Researcher: The target is DNA-directed RNA polymerase subunit K from a Thermoproteota archaeon: MNSWCKLGPKRLTKYEKVKIVTIRALQLAKGAPPLLKDIPPYLRSPIEIAERELEAGVLPIVVERATKGGRVCRIKVKELLGHSGKS

The starting nanobody, numbered sequentially, is: QVQLVESGGGLVQAGDSLRLSCAASGRTDRIVVTAWFRQAPGKEREFVAAIRTLFDRTYYADSVRGRFTISKDNAKNTVNLRMNSLKSEDTAIYYCAAITNPKNYDEYKESDYDYWGQGTQVTVSS

A model of the two together, with the target as the first chain:
């Protein structure tokens, strides 16, 4: 399943980062609870909270990537956080 | 491991500009936040500025906002602090620091930083 899905770089692209953060920030703005513990009171921005959730690898999101032949694979976001994530 | 080395400190006149650099080596791929802290004689170390790796988002202490700029160098593993309109109050040892554990996500909190440089002296004379 994920082992054959080696399309693209082993890290999130800029487009993927922006899309993930934008979607998650919208969920937070609509009242979804943050997935981080002990959020400091000054951190109110849904975008900044979403960025930290992405950095921490706590988002249960997959990225879809496709070949020119139309084959699609799904990769868990936390598997693409090598140098920016910690497991 | 991550190693951080500051450079660029010195003696300058009030109103001058100065540029500090923080060179990172080792497992620099693990860095989530790079920041500058400073410590004046007899005072506690305080936050100055930070940059987060994900989108290069920047954060500043109120005392330096508008005068200092933190940035990353595209070609080098360095983070720079451009300090304009320096005041005698900016005299301090400036330390580069990094967060590599993304569960430590408060860039203002000194205890969240797990790697520190040796510091570089900045002295601003009247």
């Amino acid at each position: 399943m994920n082992s054959w899905c080696k399309l693209g770089p082993k890290r999130l692209t800029k487009y993927e980062k922006v899309k993930i953060v934008t979607i998650r920030a919208l969920q937070l703005a609509k009242g979804a609870p943050p997935l981080l513990k002990d959020i400091p009171p000054y951190l109110r921005s849904p975008i900044e909270i979403a960025e930290r959730e992405l950095e921490a690898g706590v988002l249960p999101i997959v990225v879809e990537r496709a070949t020119k032949g139309g084959r699609v694979c799904r990769i868990k976001v936390k598997e693409l956080l090598g140098h920016s994530g910690k497991s | 491991q991550v190693q951080l080395v500051e450079s660029g400190g010195g003696l300058v006149q009030a109103g001058d500009s100065l540029r500090l650099s923080c060179a990172a080596s080792g497992r620099t791929d693990r860095i989530v936040v790079t920041a500058w802290f400073r410590q004046a004689p007899g005072k506690e170390r305080e936050f100055v500025a930070a940059i987060r790796t994900l989108f290069d988002r920047t954060y500043y202490a109120d005392s330096v906002r508008g005068r200092f700029t933190i940035s990353k160098d595209n070609a080098k593993n360095t983070v720079n602090l451009r300090m304009n309109s320096l005041k005698s109050e900016d005299t301090a040892i400036y330390y580069c620091a990094a967060i590599t554990n993304p569960k430590n996500y408060d860039e203002y909190k000194e205890s969240d930083y797990d790697y520190w440089g040796q510091g570089t002296q900045v002295t601003v004379s009247s």

What is the site like?

Modeller: It combines target helices carrying Lys17, Val21, Glu48, Glu51, Arg52 and Glu55 with loops around Tyr42 and His83. Every structure and binding effect here is computed, not measured. Substitutions are in the nanobody, and the partners they contact belong to the target.

Researcher: With R52H in CDR2 and Y108F in CDR3, does the binder become less sticky?

Modeller: No, it is predicted to become stickier. The binder's Arg52 formed a salt bridge with Glu55 but sat near the target's Arg52. Histidine hydrogen-bonds to Glu55, probably with less repulsion. Phe108 packs against Tyr42 as tyrosine did, and the pose shifts. Neither substitution can take sole credit, but the pair becomes the current lead.

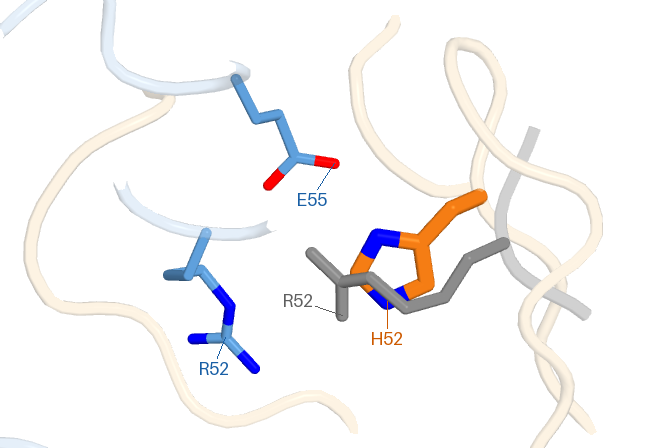
R52H beside the target's Arg52 and Glu55, with the old side chain gray, the new one orange and target residues blue. Dashes in these pictures mark polar contacts in a single prediction; the description keeps to bonds found in a majority of the models.

Researcher: Are L54Y and F108R gain-of-affinity substitutions?

Modeller: No, they reduce predicted affinity. The binder's Leu54 nestled against Lys17, Glu55 and the target's Leu54. Tyrosine hydrogen-bonds to the Gly82 backbone but keeps only the Glu55 packing, while Arg108 leaves Tyr42. Lost nonpolar contact may explain it.

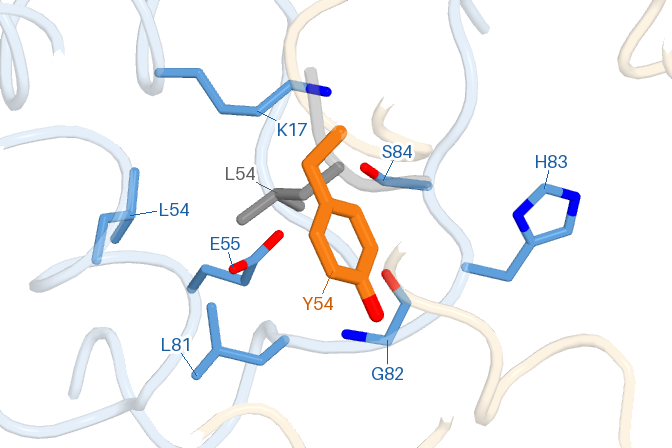
L54Y near the target's Lys17, Leu54, Glu55 and Gly82.

Researcher: Would E107N strengthen the grip?

Modeller: Yes, it strengthens modelled binding and becomes the current lead. Asparagine keeps glutamate's hydrogen bonds to Tyr42 and trades the salt bridge with the target's Arg52 for a hydrogen bond. The binder's Tyr59 also regains a hydrogen bond to Glu48. A neutral amide may sit more comfortably near this glutamate-rich helix.

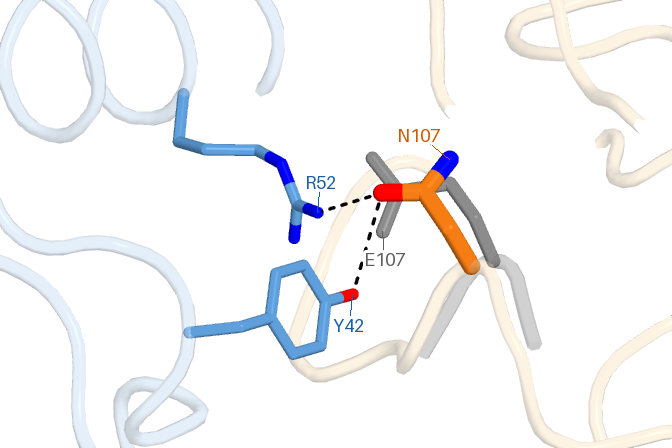
E107N with the target's Tyr42 and Arg52.

Researcher: Do L54F, F55A and Y59W make the binder less sticky?

Modeller: Yes, far less sticky in the prediction. The binder's Leu54 and Phe55 covered the patch around Lys17 and Val21. Now the pose is different: Phe54 lies against Leu36 and Pro40, Ala55 scarcely reaches the target, and Trp59 moves from Tyr42 to Gly82 and His83. Together they seem to undo CDR2's fit.

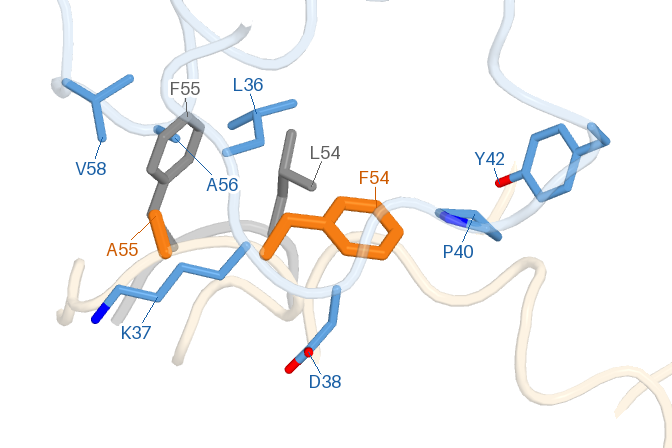
L54F and F55A near the target's Leu36, Pro40 and Ala56, with the old binder laid onto the new pose.

Researcher: Is there an affinity gain from H52W, L54E and N107W?

Modeller: No, predicted affinity falls sharply, and no reliable pose emerges. Bulky rings replace compact partners of the target's Arg52, and an acid replaces a leucine that lay against Glu55. Crowding and repulsion are both plausible.

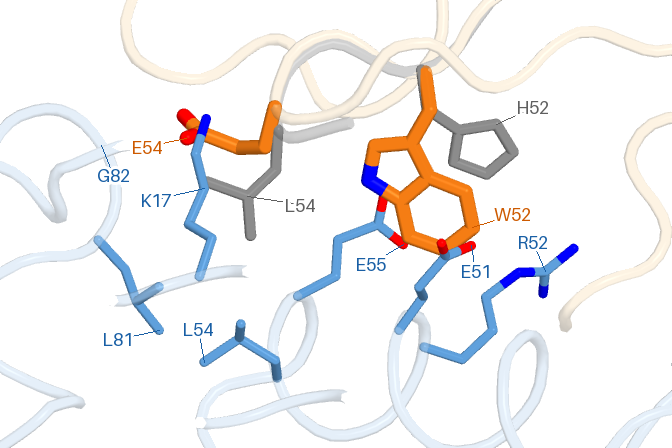
H52W and L54E near the target's Lys17, Arg52 and Glu55, laid onto the earlier pose.

Researcher: Would V32I, in CDR1, tighten the hold?

Modeller: No, it weakens the computed grip. Isoleucine rests on Glu55 as valine did, but the binder's Asn107 loses hydrogen bonds to Tyr42 and the target's Arg52. The local contact does not explain that.

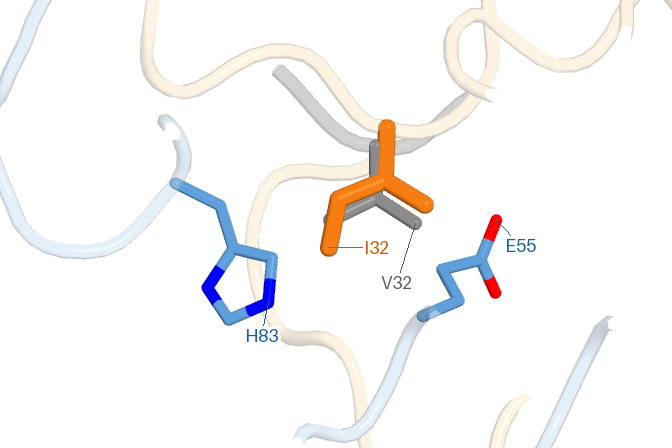
V32I beside the target's Glu55 and His83.

Researcher: With V32I and Y105T, is the binder less sticky?

Modeller: Yes, the predicted drop is large. Tyr105 packed against and hydrogen-bonded to the target's Arg52 and Glu55, whereas threonine keeps only the backbone bond to Arg52. The pose shifts, Ile32 moves to Leu81, and the binder's Asp106 lets go of Tyr42.

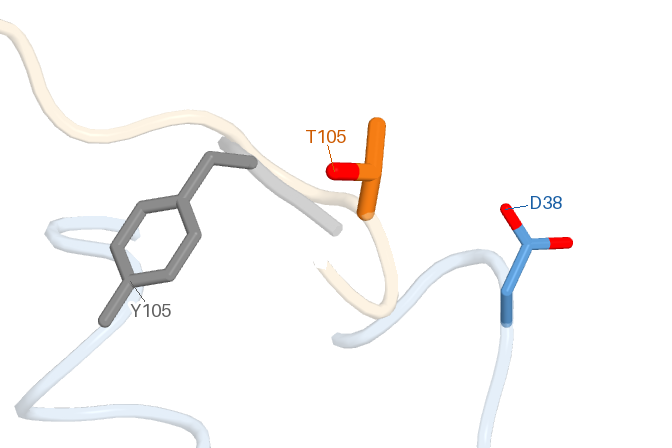
Y105T near the target's Asp38, with the old binder laid onto the new pose.

Researcher: Are Y59P and D106G gain-of-affinity substitutions?

Modeller: No, they greatly reduce expected affinity. Both original side chains touched Tyr42, and Tyr59 also bonded to Glu48. In a shifted pose, proline makes no lasting contact and glycine offers only backbone bonds to Lys37 and the target's Arg52. These apparently cannot replace the hold on Tyr42.

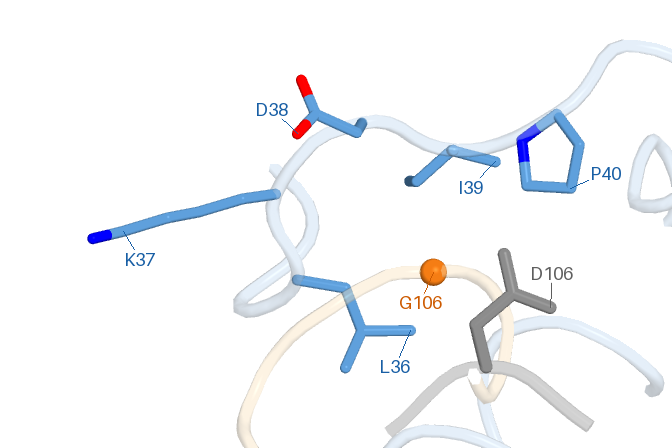
D106G along the target's Leu36 to Pro40, with the old binder laid onto the new pose.

Researcher: Would D29Y and F55E strengthen the grip?

Modeller: No, the modelled grip is far weaker, with no dependable pose. Asp29 only grazed Gly82 and His83, but Phe55 lay against Lys17, Val21, Glu51 and the target's Leu54. An acid probably suits that largely nonpolar patch poorly, especially beside Glu51, though its effect is not isolated.

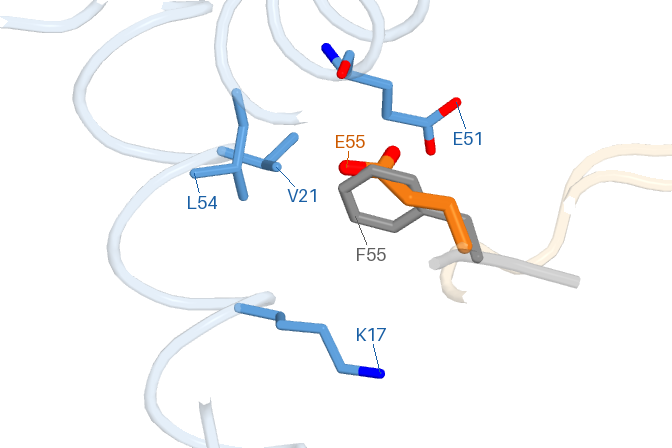
F55E among the target's Lys17, Val21, Glu51 and Leu54, laid onto the earlier pose.

Researcher: Do D29S and L54H leave the binder less sticky?

Modeller: Yes, less sticky by prediction. Ser29 stays at the fringe. His54 keeps the backbone bond to Lys17 but loses all of leucine's packing, and the binder's Phe55 slips off Lys17. A polar ring may fill this spot less well.

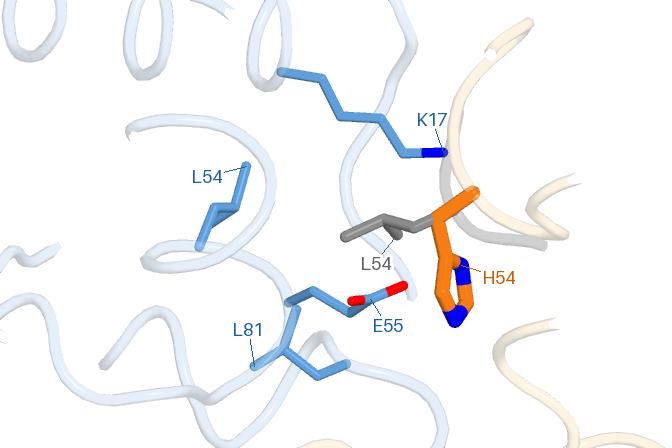
L54H with the target's Lys17, Leu54, Glu55 and Leu81.

Researcher: Do D29Q and P102E gain affinity?

Modeller: No, computed affinity falls. Gln29 only brushes Gly82. Glu102 keeps proline's contact with Ala56 and adds His83, but the binder's Asp106 loses its hydrogen bond to Tyr42. Proline's rigidity may help shape CDR3.

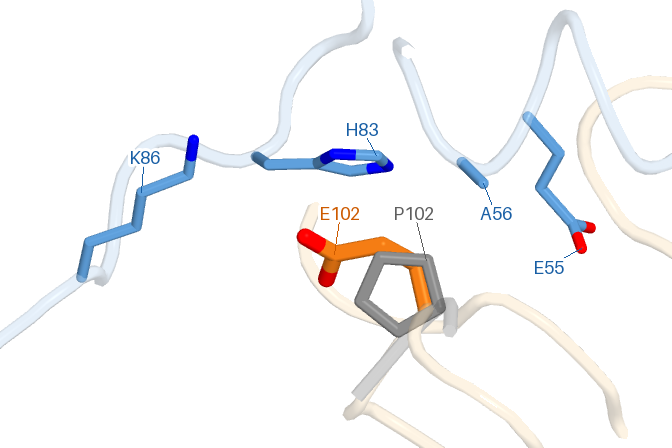
P102E near the target's Glu55, Ala56, His83 and Lys86.

Researcher: Would D29H, R57Y and Y59E improve the hold?

Modeller: No, the predicted hold is much weaker, and the binder finds no convincing placement. Besides changing peripheral Asp29, this step removes Arg57's salt bridge with Glu51 and puts an acid where Tyr59 bonded to Glu48. The charges probably become mismatched.

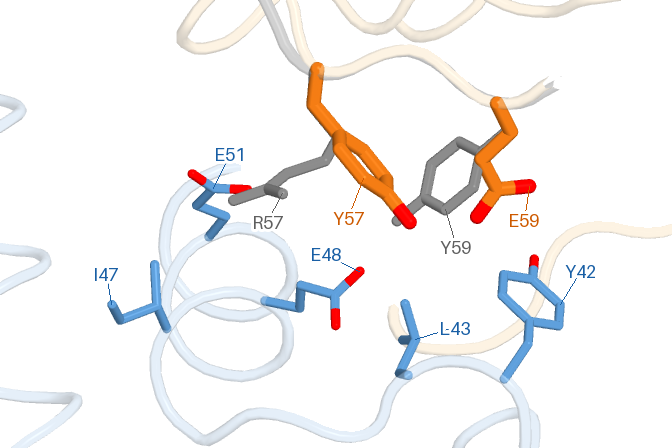
R57Y and Y59E near the target's Tyr42, Glu48 and Glu51, laid onto the earlier pose.

Researcher: With V32I, Y105T and D114N, does the binder become less sticky?

Modeller: No, it is predicted to be stickier, and all three enter the current lead. Ile32 stays on Glu55. Thr105 gives up tyrosine's packing but bonds to the target's Arg52 through side chain and backbone. The binder's His52 gains a hydrogen bond to that arginine, and Tyr59 reaches Leu43. Only D114N separates this from the earlier V32I and Y105T variant, yet position 114 makes no steady contact either way, so the contacts leave its effect unexplained.

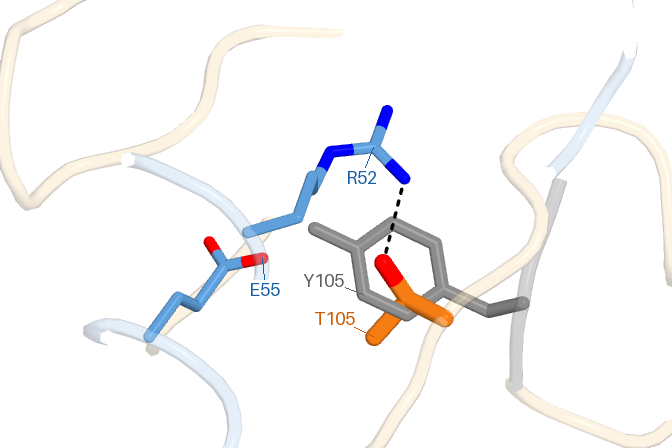
Y105T beside the target's Arg52 and Glu55.

Researcher: Is D106S a gain-of-affinity substitution?

Modeller: No, it greatly reduces modelled affinity. Aspartate packed against Pro40 and hydrogen-bonded to Tyr42. Serine instead engages Lys37, Asp38, Ile39 and the target's Arg52, while the binder's His52 loses its bond to that arginine. As with glycine, a shorter residue seems to settle CDR3 less favorably.

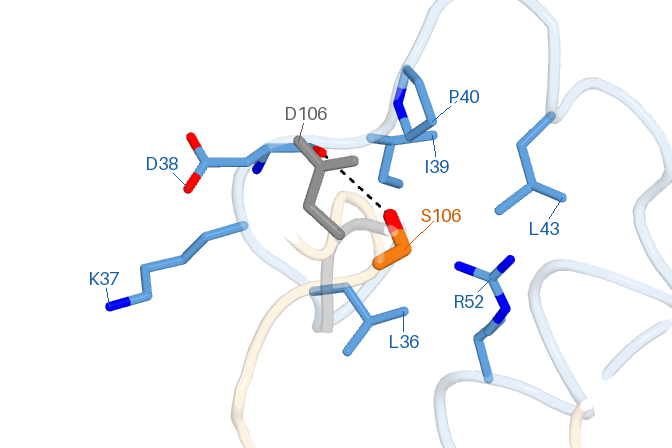
D106S near the target's Lys37 to Pro40 and Arg52, with the old binder laid onto the new pose.

Researcher: Would L54M, Y59M and N107Y strengthen the grip?

Modeller: No, they weaken the expected grip greatly. Met54 keeps leucine's packing but loses the backbone bond to Lys17, and Met59 hardly reaches Tyr42. Tyr107 presses against the target's Arg52 and Glu55, perhaps displacing the binder's His52, which loses contact with that arginine.

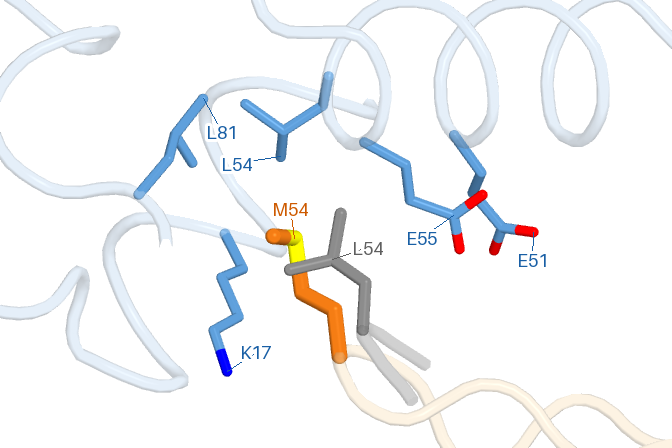
L54M with the target's Lys17, Glu51, Leu54 and Glu55.

Researcher: Does restoring tyrosine with T105Y make the binder less sticky?

Modeller: Yes, less sticky in the prediction. Tyrosine regains its packing on the target's Arg52 and Glu55, but the binder's His52 loses its bond to the former and its packing on the latter. In this background, threonine may leave histidine more room.

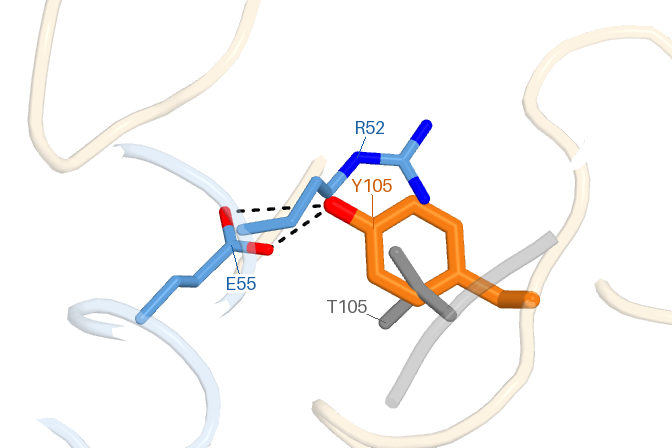
T105Y beside the target's Arg52 and Glu55.

Researcher: Which design comes out best?

Modeller: The one carrying V32I, R52H, Y105T, E107N, Y108F and D114N. It is predicted to bind far better than the start, with a confidently modelled interface: QVQLVESGGGLVQAGDSLRLSCAASGRTDRIIVTAWFRQAPGKEREFVAAIHTLFDRTYYADSVRGRFTISKDNAKNTVNLRMNSLKSEDTAIYYCAAITNPKNTDNFKESDYNYWGQGTQVTVSS

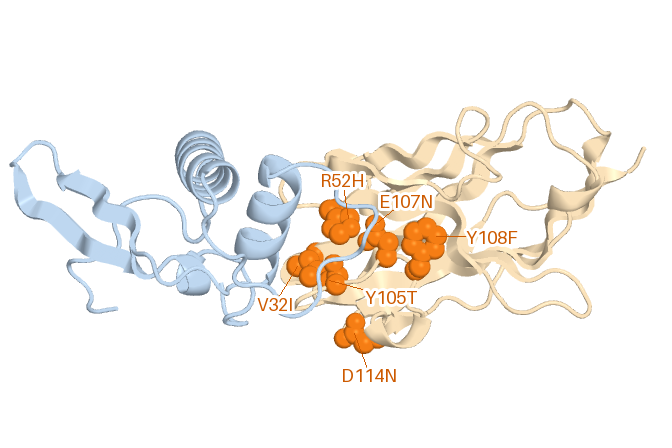
The final complex, with the target pale blue, the binder pale orange and side chains that differ from the start as orange spheres.

Researcher: So what does this target want from a binder?

Modeller: The predictions favor compact, neutral hydrogen-bonding partners for its Arg52, supplied by the binder's His52, Thr105 and Asn107. Its patch around Lys17 and Val21 suits nonpolar Leu54 and Phe55 in CDR2, and its Glu51 pairs with a positive Arg57. Its Tyr42 is held by the aromatic Tyr59 and Phe108 and by hydrogen bonds from Asp106 and Asn107. The binder's Pro102 covers Ala56, while Ile32 and Thr105 are favored only alongside Asn114.

The predictions disfavor shortening Asp106 and, mostly from combined substitutions, placing acids at binder positions 54, 55 or 59 or crowding the target's Arg52 with large rings. New contacts tend not to pay when they disturb the hydrogen bonds to the target's Tyr42 and Arg52.